# Nanobody changes against a HicB-like antitoxin

The target is a bacterial protein containing a HicB-like antitoxin domain.

Target sequence: MKIEYPAIFDPADEGGYTITFSDFPEAISEGDTIEEANYNAIEVLDLTLKSRMEDNEIIPLPHSESGGNVHMIAPDVNIQAALLVKLNRGDRKFSDLARTLGTSWPAVSRLEDPKHWPSLRQLDKIAAALGKRLVLSLE

Starting nanobody, numbered sequentially: QLQLVESGGGLVQAGGSMRLSCAASGFTLKYYAGWHRQAPGKQRELVAKILNRATFYDDSVKGRFTISRDNTKNTVYLQMNSLKVEDTAVYYCAALVREDGTVDRYWGQGTQVTVSS

None of these binders has been made or tested; their structures and binding effects are predictions.

## 1. p.Tyr32Phe, p.Asn52Phe and p.Leu96Arg

In the starting baseline, binder Tyr32 (CDR1) and Leu96 (CDR3) rest on target Ser51, while binder Asn52 (CDR2) hydrogen-bonds to the target's Ile28 backbone. This candidate is predicted to be a worse binder than the baseline. It has no reliable pose, so contacts cannot explain the loss.

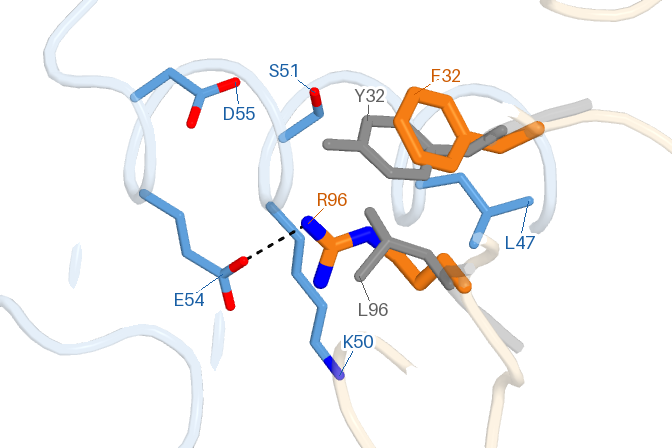
Changes p.Leu96Arg and p.Tyr32Phe near target Ser51, with old side chains gray, new ones orange and target residues blue. In every panel, a dashed line is a polar contact in that particular model; some don't hold up in repeat predictions, and the text doesn't count them.

## 2. p.Tyr31Asp and p.Arg105Tyr

Binder Tyr31 (CDR1) hydrogen-bonds to target Ser29 and touches Val44 and Leu47; binder Arg105 (CDR3) forms a salt bridge with target Glu54. On this prediction, the pair would make binding weaker. The pose is uncertain, but both changes make the binder more negative, which may suit this acidic surface poorly.

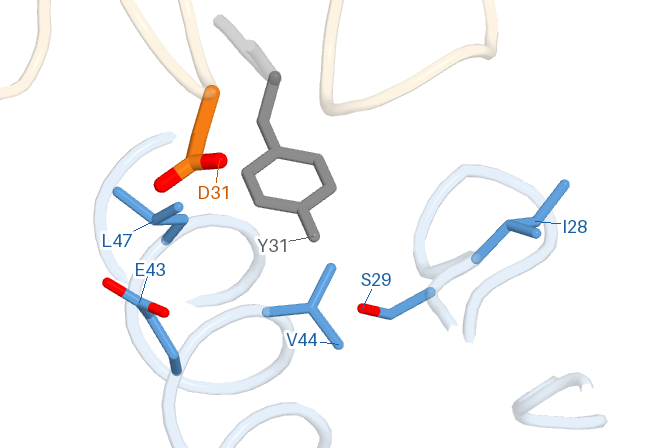
Change p.Tyr31Asp near target Ser29, Glu43, Val44 and Leu47.

## 3. p.Asn52Phe, p.Arg98Asn and p.Thr102Leu

Binder Asn52 bonds to target Ile28. In CDR3, Arg98 pairs with target Asp46 and Asp76, and Thr102 grazes target Asp76 and Trp117. The modelled effect is to weaken binding. No dependable pose emerges; the loss of arginine's salt bridges is one possible cause.

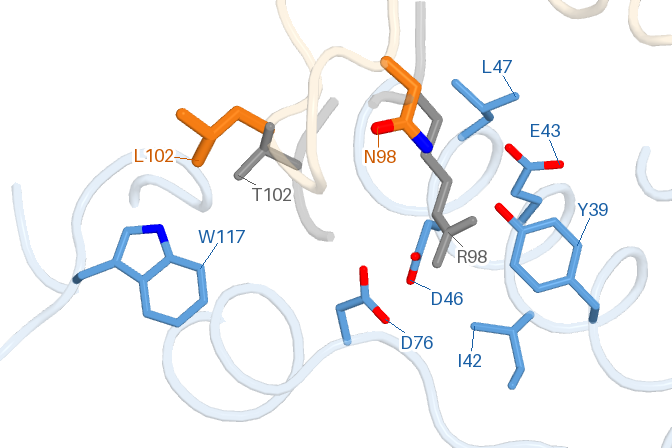
Changes p.Arg98Asn and p.Thr102Leu near target Asp46, Asp76 and Trp117.

## 4. p.Tyr31Lys and p.Leu96Met

Binder Tyr31 contacts target Ser29, Val44 and Leu47, and binder Leu96 meets target Ser51. The predicted consequence is greatly strengthened binding, and this candidate becomes the baseline.

In a shifted pose, binder Lys31 forms a salt bridge with target Glu43 while still touching Leu47. Binder Met96 lies across Leu47, Lys50 and Ser51 of the target helix, and binder Lys49 gains a salt bridge to target Glu26. Better charge pairing and methionine's flexible reach may both contribute.

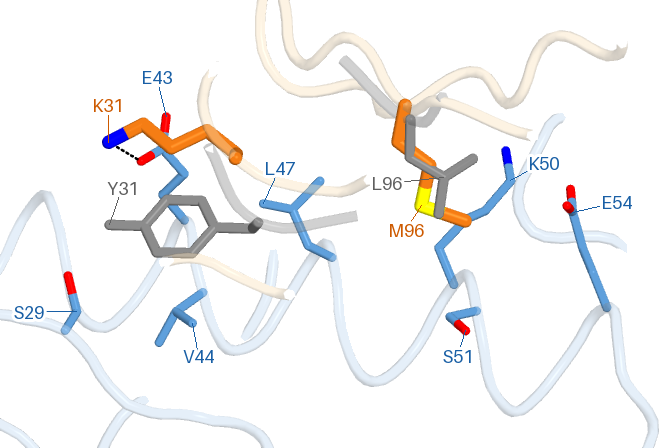
Changes p.Tyr31Lys and p.Leu96Met near target Glu43, Leu47, Lys50 and Ser51.

## 5. p.Arg98Asn, p.Gly101Tyr and p.Val103Glu

In CDR3, Arg98 pairs with target Asp46 and Asp76, Gly101 skims target Asp76, Asn78 and Trp117, and Val103 sits against target Asp46, Leu47 and Lys50. Per the model, these changes probably lower affinity sharply. The placement is unreliable, but removing a positive charge and adding a negative one near target Asp46 is plausibly unfavorable.

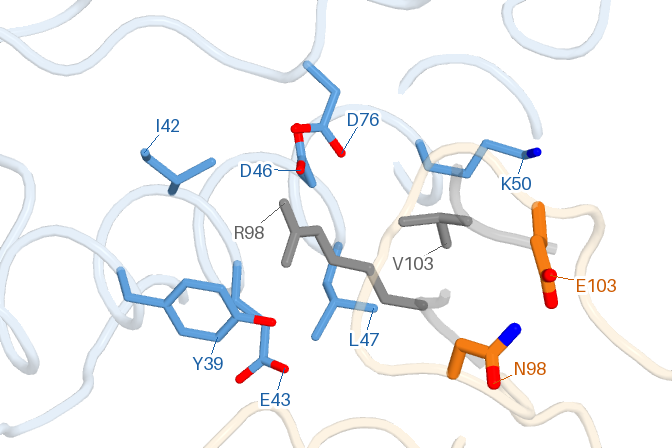
Changes p.Arg98Asn and p.Val103Glu, overlaid on the baseline pose, near target Asp46, Lys50 and Asp76.

## 6. p.Tyr32Gly and p.Gly101Arg

Binder Tyr32 touches and hydrogen-bonds to target Ser51, while binder Gly101 makes only glancing contacts. The candidate is modelled as a far worse binder than the baseline. Binder Gly32 has no stable contact, Arg101 only brushes target Asp76, and binder Lys49 loses its bridge to target Glu26. The arginine apparently does little to replace the missing ring's packing.

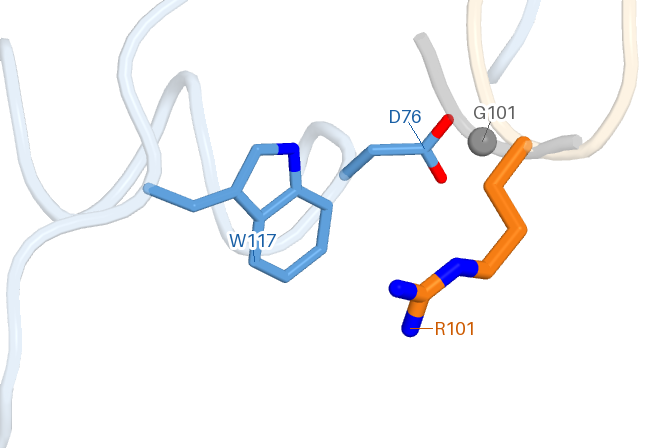
Change p.Gly101Arg near target Asp76 and Trp117.

## 7. p.Arg98Asn and p.Arg105His

Binder Arg98 forms salt bridges with target Asp46 and Asp76, as binder Arg105 does with target Glu54 and Asp55. On this prediction, replacing both would make binding much weaker. The pose is unresolved, but shorter, largely neutral side chains probably cannot hold these acidic patches.

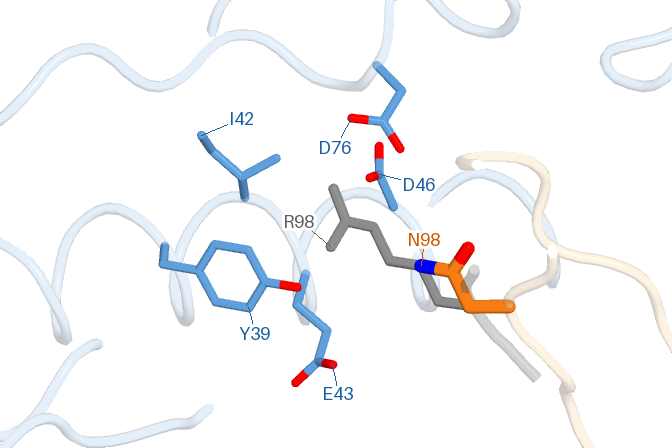
Change p.Arg98Asn, overlaid on the baseline pose, near target Asp46 and Asp76.

## 8. p.Lys49Asn and p.Asn52Met

In CDR2, Lys49 pairs with target Glu26, close to the like charge of target Arg52, and Asn52 bonds to the target's Ile28 backbone. What the changes are expected to do is weaken binding. The pose shifts, with binder Asn49 bonding to the target's Glu26 backbone and binder Met52 touching target Glu30. These contacts seem a poor trade for the salt bridge and original hydrogen bond.

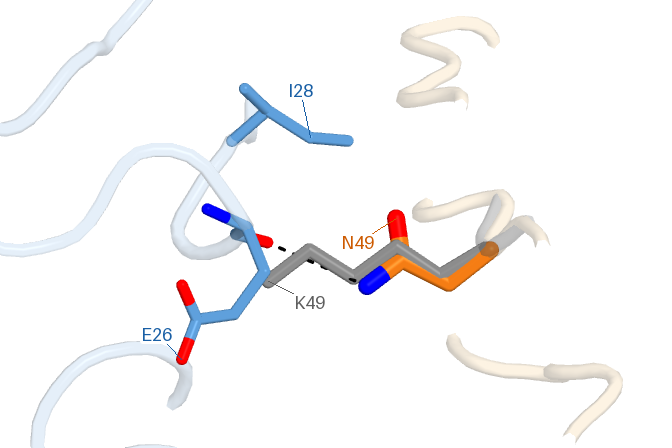
Change p.Lys49Asn near target Glu26 and Ile28, with the baseline overlaid on the new pose.

## 9. p.Met96Leu and p.Arg105Tyr

Binder Met96 covers target Leu47, Lys50 and Ser51, and binder Arg105 pairs with target Glu54 and Asp55. The computed consequence is greatly weakened binding. Without a trustworthy pose, reduced helix packing and lost charge remain only possible explanations.

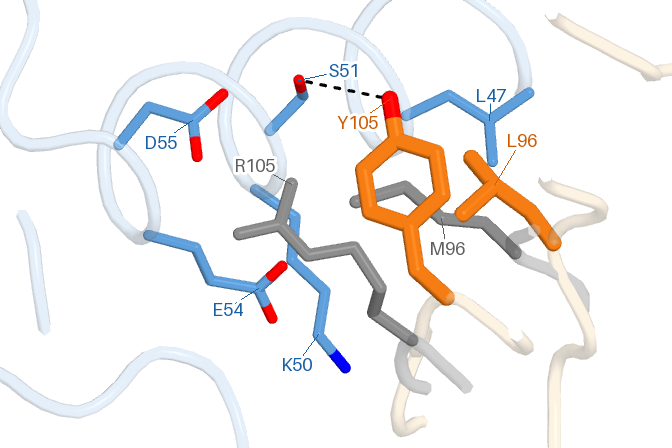
Changes p.Arg105Tyr and p.Met96Leu near target Leu47, Ser51, Glu54 and Asp55.

## 10. p.Asn52Leu and p.Arg105Tyr

Binder Asn52 holds the target strand at Ile28, and binder Arg105 holds the target helix at Glu54 and Asp55. Per the model, the pair probably lowers affinity substantially. The binder shifts, placing its Leu52 on target Glu30 and its Tyr105 on target Ser51. Packing apparently fails to replace the polar links.

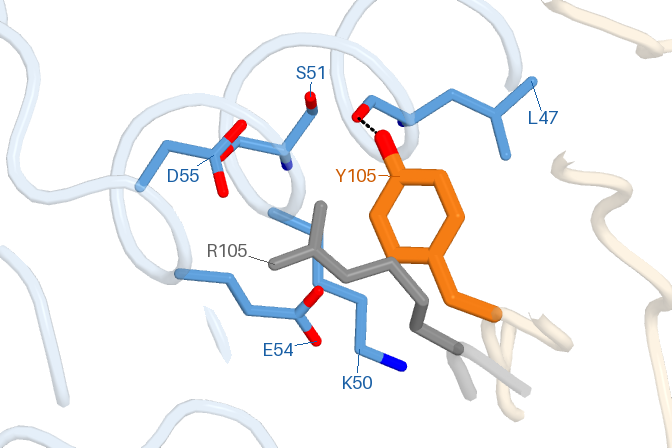
Change p.Arg105Tyr near target Ser51, Glu54 and Asp55.

## 11. p.Asn52Asp and p.Asp104Asn

Binder Asn52 bonds to target Ile28, and Asp104 (CDR3) lightly contacts target Lys50 and Lys115. The candidate is predicted to be about as good a binder as the baseline, which stays in place. Binder Asp52 hydrogen-bonds to target Ser29, binder Arg53 gains a backbone bond to target Ile28, and binder Asn104 remains peripheral. The new strand bonds may offset the lost one.

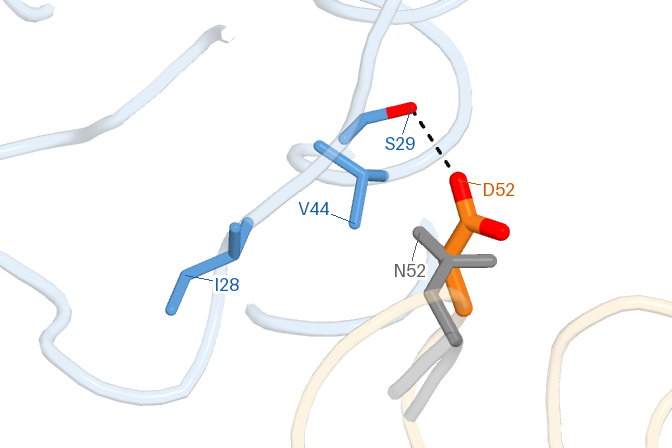
Change p.Asn52Asp near target Ile28, Ser29 and Val44.

## 12. p.Thr55Ala and p.Val103Leu

Binder Thr55 (CDR2) has no lasting target contact. Binder Val103 rests on target Asp46, Leu47 and Lys50, bonding to that lysine through its own backbone. On this prediction, the changes would make binding stronger, and both enter the baseline.

Binder Leu103 keeps the same partners, and Ala55 stays off the interface. Binder Thr102 gains a hydrogen bond to target Trp117, as binder Lys49 does to target Ser51, though binder Arg98 loses some contacts. The larger leucine may seat CDR3 better, but its effect is not isolated.

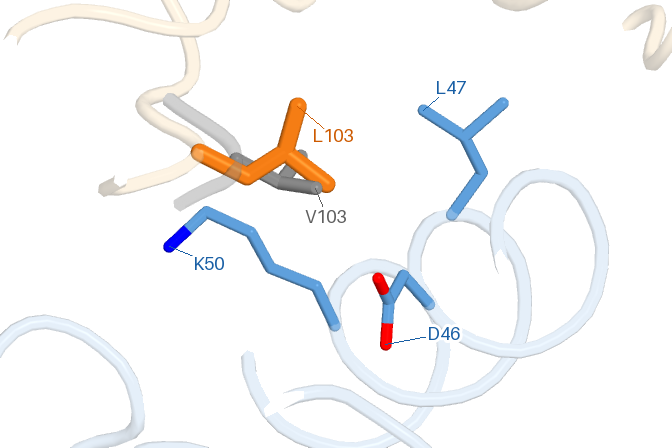
Change p.Val103Leu near target Asp46, Leu47 and Lys50.

## 13. p.Asn52Leu and p.Leu103Val

Binder Asn52 bonds to target Ile28, and binder Leu103 covers target Asp46, Leu47 and Lys50. The modelled effect is to weaken binding greatly. Binder Leu52 touches target Val44, binder Val103 retains only target Lys50, and the bond to target Trp117 disappears. Loosening the strand and helix contacts together probably explains the drop.

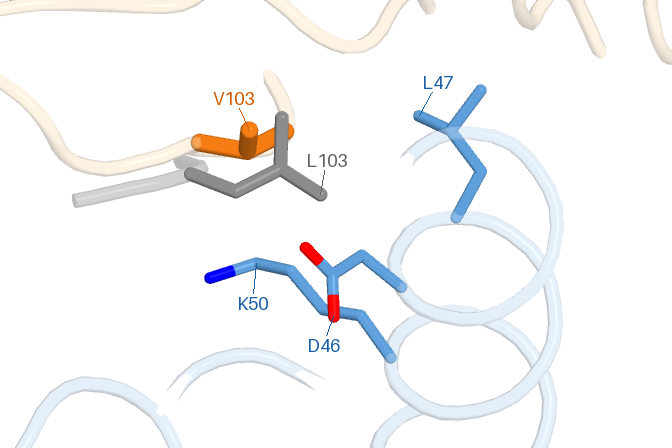
Change p.Leu103Val near target Asp46, Leu47 and Lys50.

## 14. p.Tyr32Asp and p.Asn52Arg

Binder Tyr32 leans on target Ser51, and binder Asn52 bonds to target Ile28. The predicted consequence is much weaker binding. The binder docks differently: its Arg52 engages target Glu30 and Asp32, while its own Asp32 lies near target Glu36. That repulsion and the loss of the original contacts may outweigh the new salt bridge.

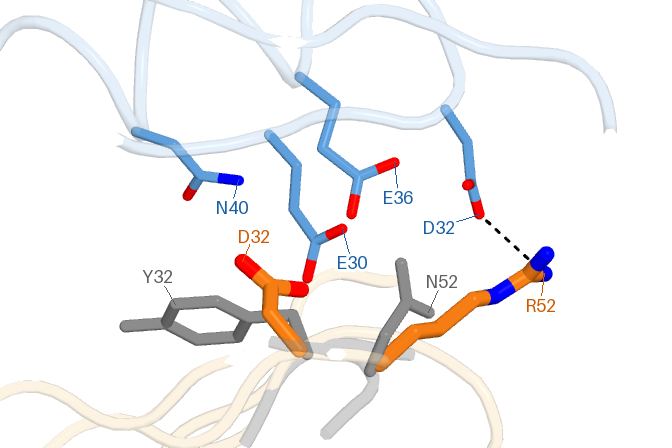
Changes p.Asn52Arg and p.Tyr32Asp near target Glu30, Asp32 and Glu36, with the baseline overlaid on the new pose.

## 15. p.Thr28Ser, p.Phe56Val and p.Asp104Glu

Binder Thr28 (CDR1) has no consistent contact, Phe56 (CDR2) grazes target Glu57, and binder Asp104 skims target Lys50 and Lys115. Per the model, these changes probably boost affinity, and all three join the baseline.

Binder Val56 now sits against target Glu26 and binder Glu104 against target Lys115, while binder Ser28 remains uninvolved. Glutamate's extra reach and valine's compactness may improve the fit at the edges, though neither can be credited alone.

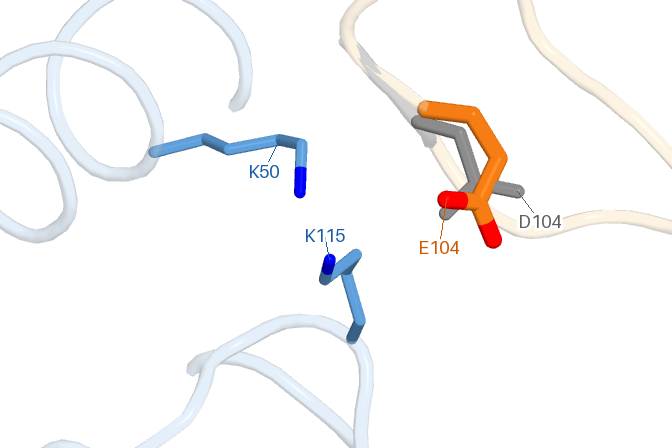
Change p.Asp104Glu near target Lys50 and Lys115.

## 16. p.Asn52Tyr, p.Ala54Val and p.Leu103Ile

Binder Asn52 bonds to target Ile28, Ala54 (CDR2) touches target Glu26, and binder Leu103 lies on the target helix. The candidate is expected to bind about as well as the baseline and is not carried forward.

Binder Tyr52 meets target Val44, binder Val54 adds contact with target Ile28, and binder Ile103 keeps leucine's partners. With a new salt bridge from binder Arg53 to target Glu30, this may compensate for the missing hydrogen bond.

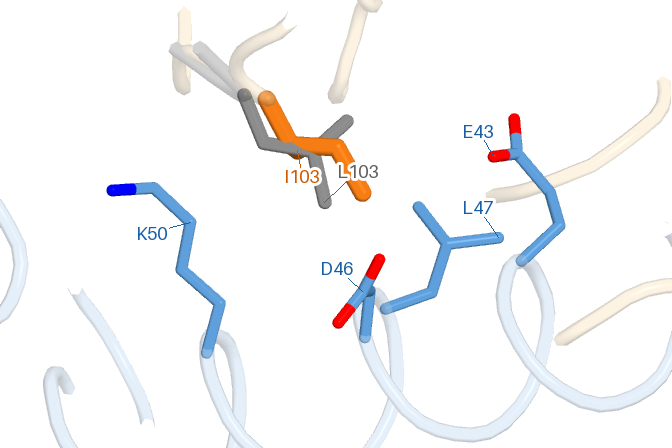
Change p.Leu103Ile near target Asp46, Leu47 and Lys50.

## 17. p.Leu51Thr and p.Arg105Asn

Binder Leu51 (CDR2) nestles against target Glu26, Leu47 and Thr48, and binder Arg105 pairs with target Glu54 and Asp55. On this prediction, binding would be far weaker. No convincing pose results; small polar replacements probably sacrifice both hydrophobic packing and salt bridges.

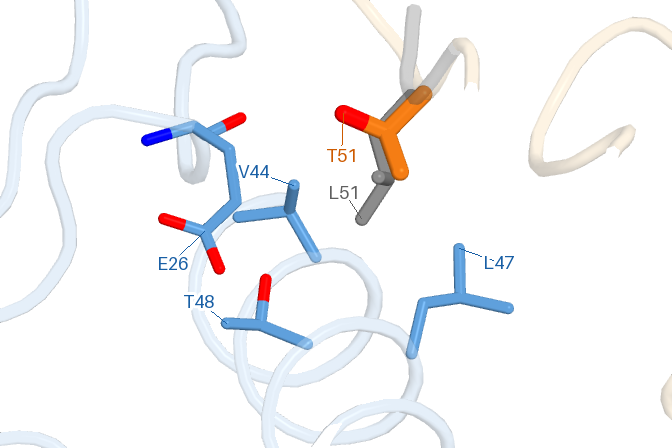
Change p.Leu51Thr, overlaid on the baseline pose, near target Glu26, Leu47 and Thr48.

## 18. p.Lys31Tyr and p.Leu103Tyr

Binder Lys31 pairs with target Glu43, and binder Leu103 covers target Asp46, Leu47 and Lys50. The computed effect is to weaken binding. Binder Tyr31 only grazes target Leu47, while binder Tyr103 hydrogen-bonds to target Glu43. That bond probably cannot make up for the lost salt bridges to target Glu43 and Glu26.

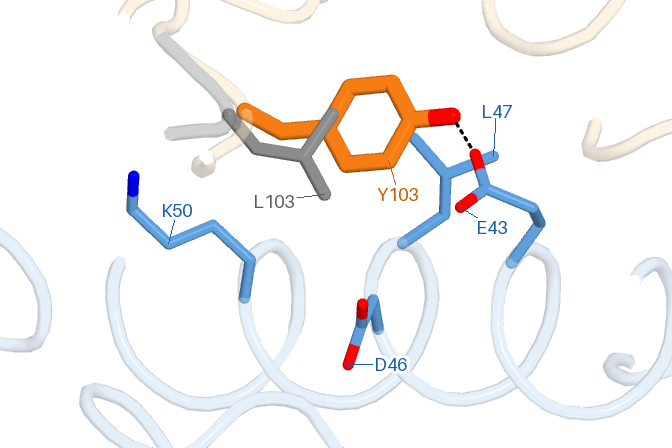
Change p.Leu103Tyr near target Glu43, Asp46, Leu47 and Lys50.

## What the predictions favor

Candidate 15 is the best overall and is predicted to bind far better than the start. It carries p.Thr28Ser, p.Tyr31Lys, p.Thr55Ala, p.Phe56Val, p.Leu96Met, p.Val103Leu and p.Asp104Glu.

Final sequence: QLQLVESGGGLVQAGGSMRLSCAASGFSLKKYAGWHRQAPGKQRELVAKILNRAAVYDDSVKGRFTISRDNTKNTVYLQMNSLKVEDTAVYYCAAMVREDGTLERYWGQGTQVTVSS

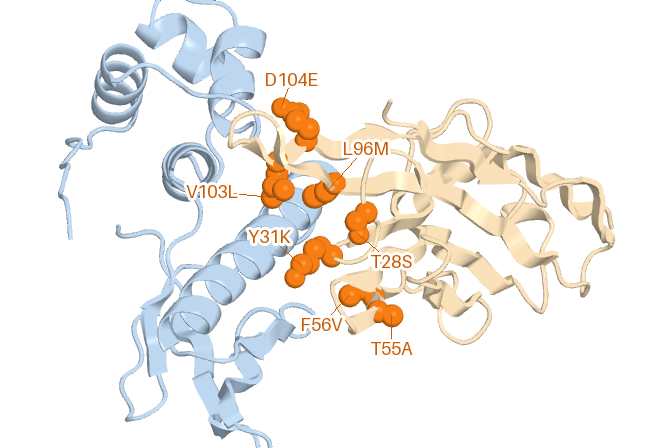
The final complex, with the target pale blue, the binder pale orange and side chains that differ from the start as orange spheres.

Every candidate combines changes, so preferences at single positions are inferences. The predictions favor long, positive binder side chains facing the target's acids: Lys31 at Glu43, Lys49 at Glu26 and Glu57, Arg98 at Asp46 and Asp76, and Arg105 at Glu54 and Asp55.

Against the target helix from Leu47 to Ser51, they favor packing by binder Tyr32, Leu51, Met96 and leucine or perhaps isoleucine at 103, with Val56 and Glu104 at the interface edges. Binder Asn52 holds the target strand; aspartate and tyrosine appear tolerable there when neighboring residues gain strand contacts.

They disfavor combinations that remove the binder's positive charges, strip the ring from its position 32, shrink its helix-facing side chains, or give up the strand hydrogen bond without compensation.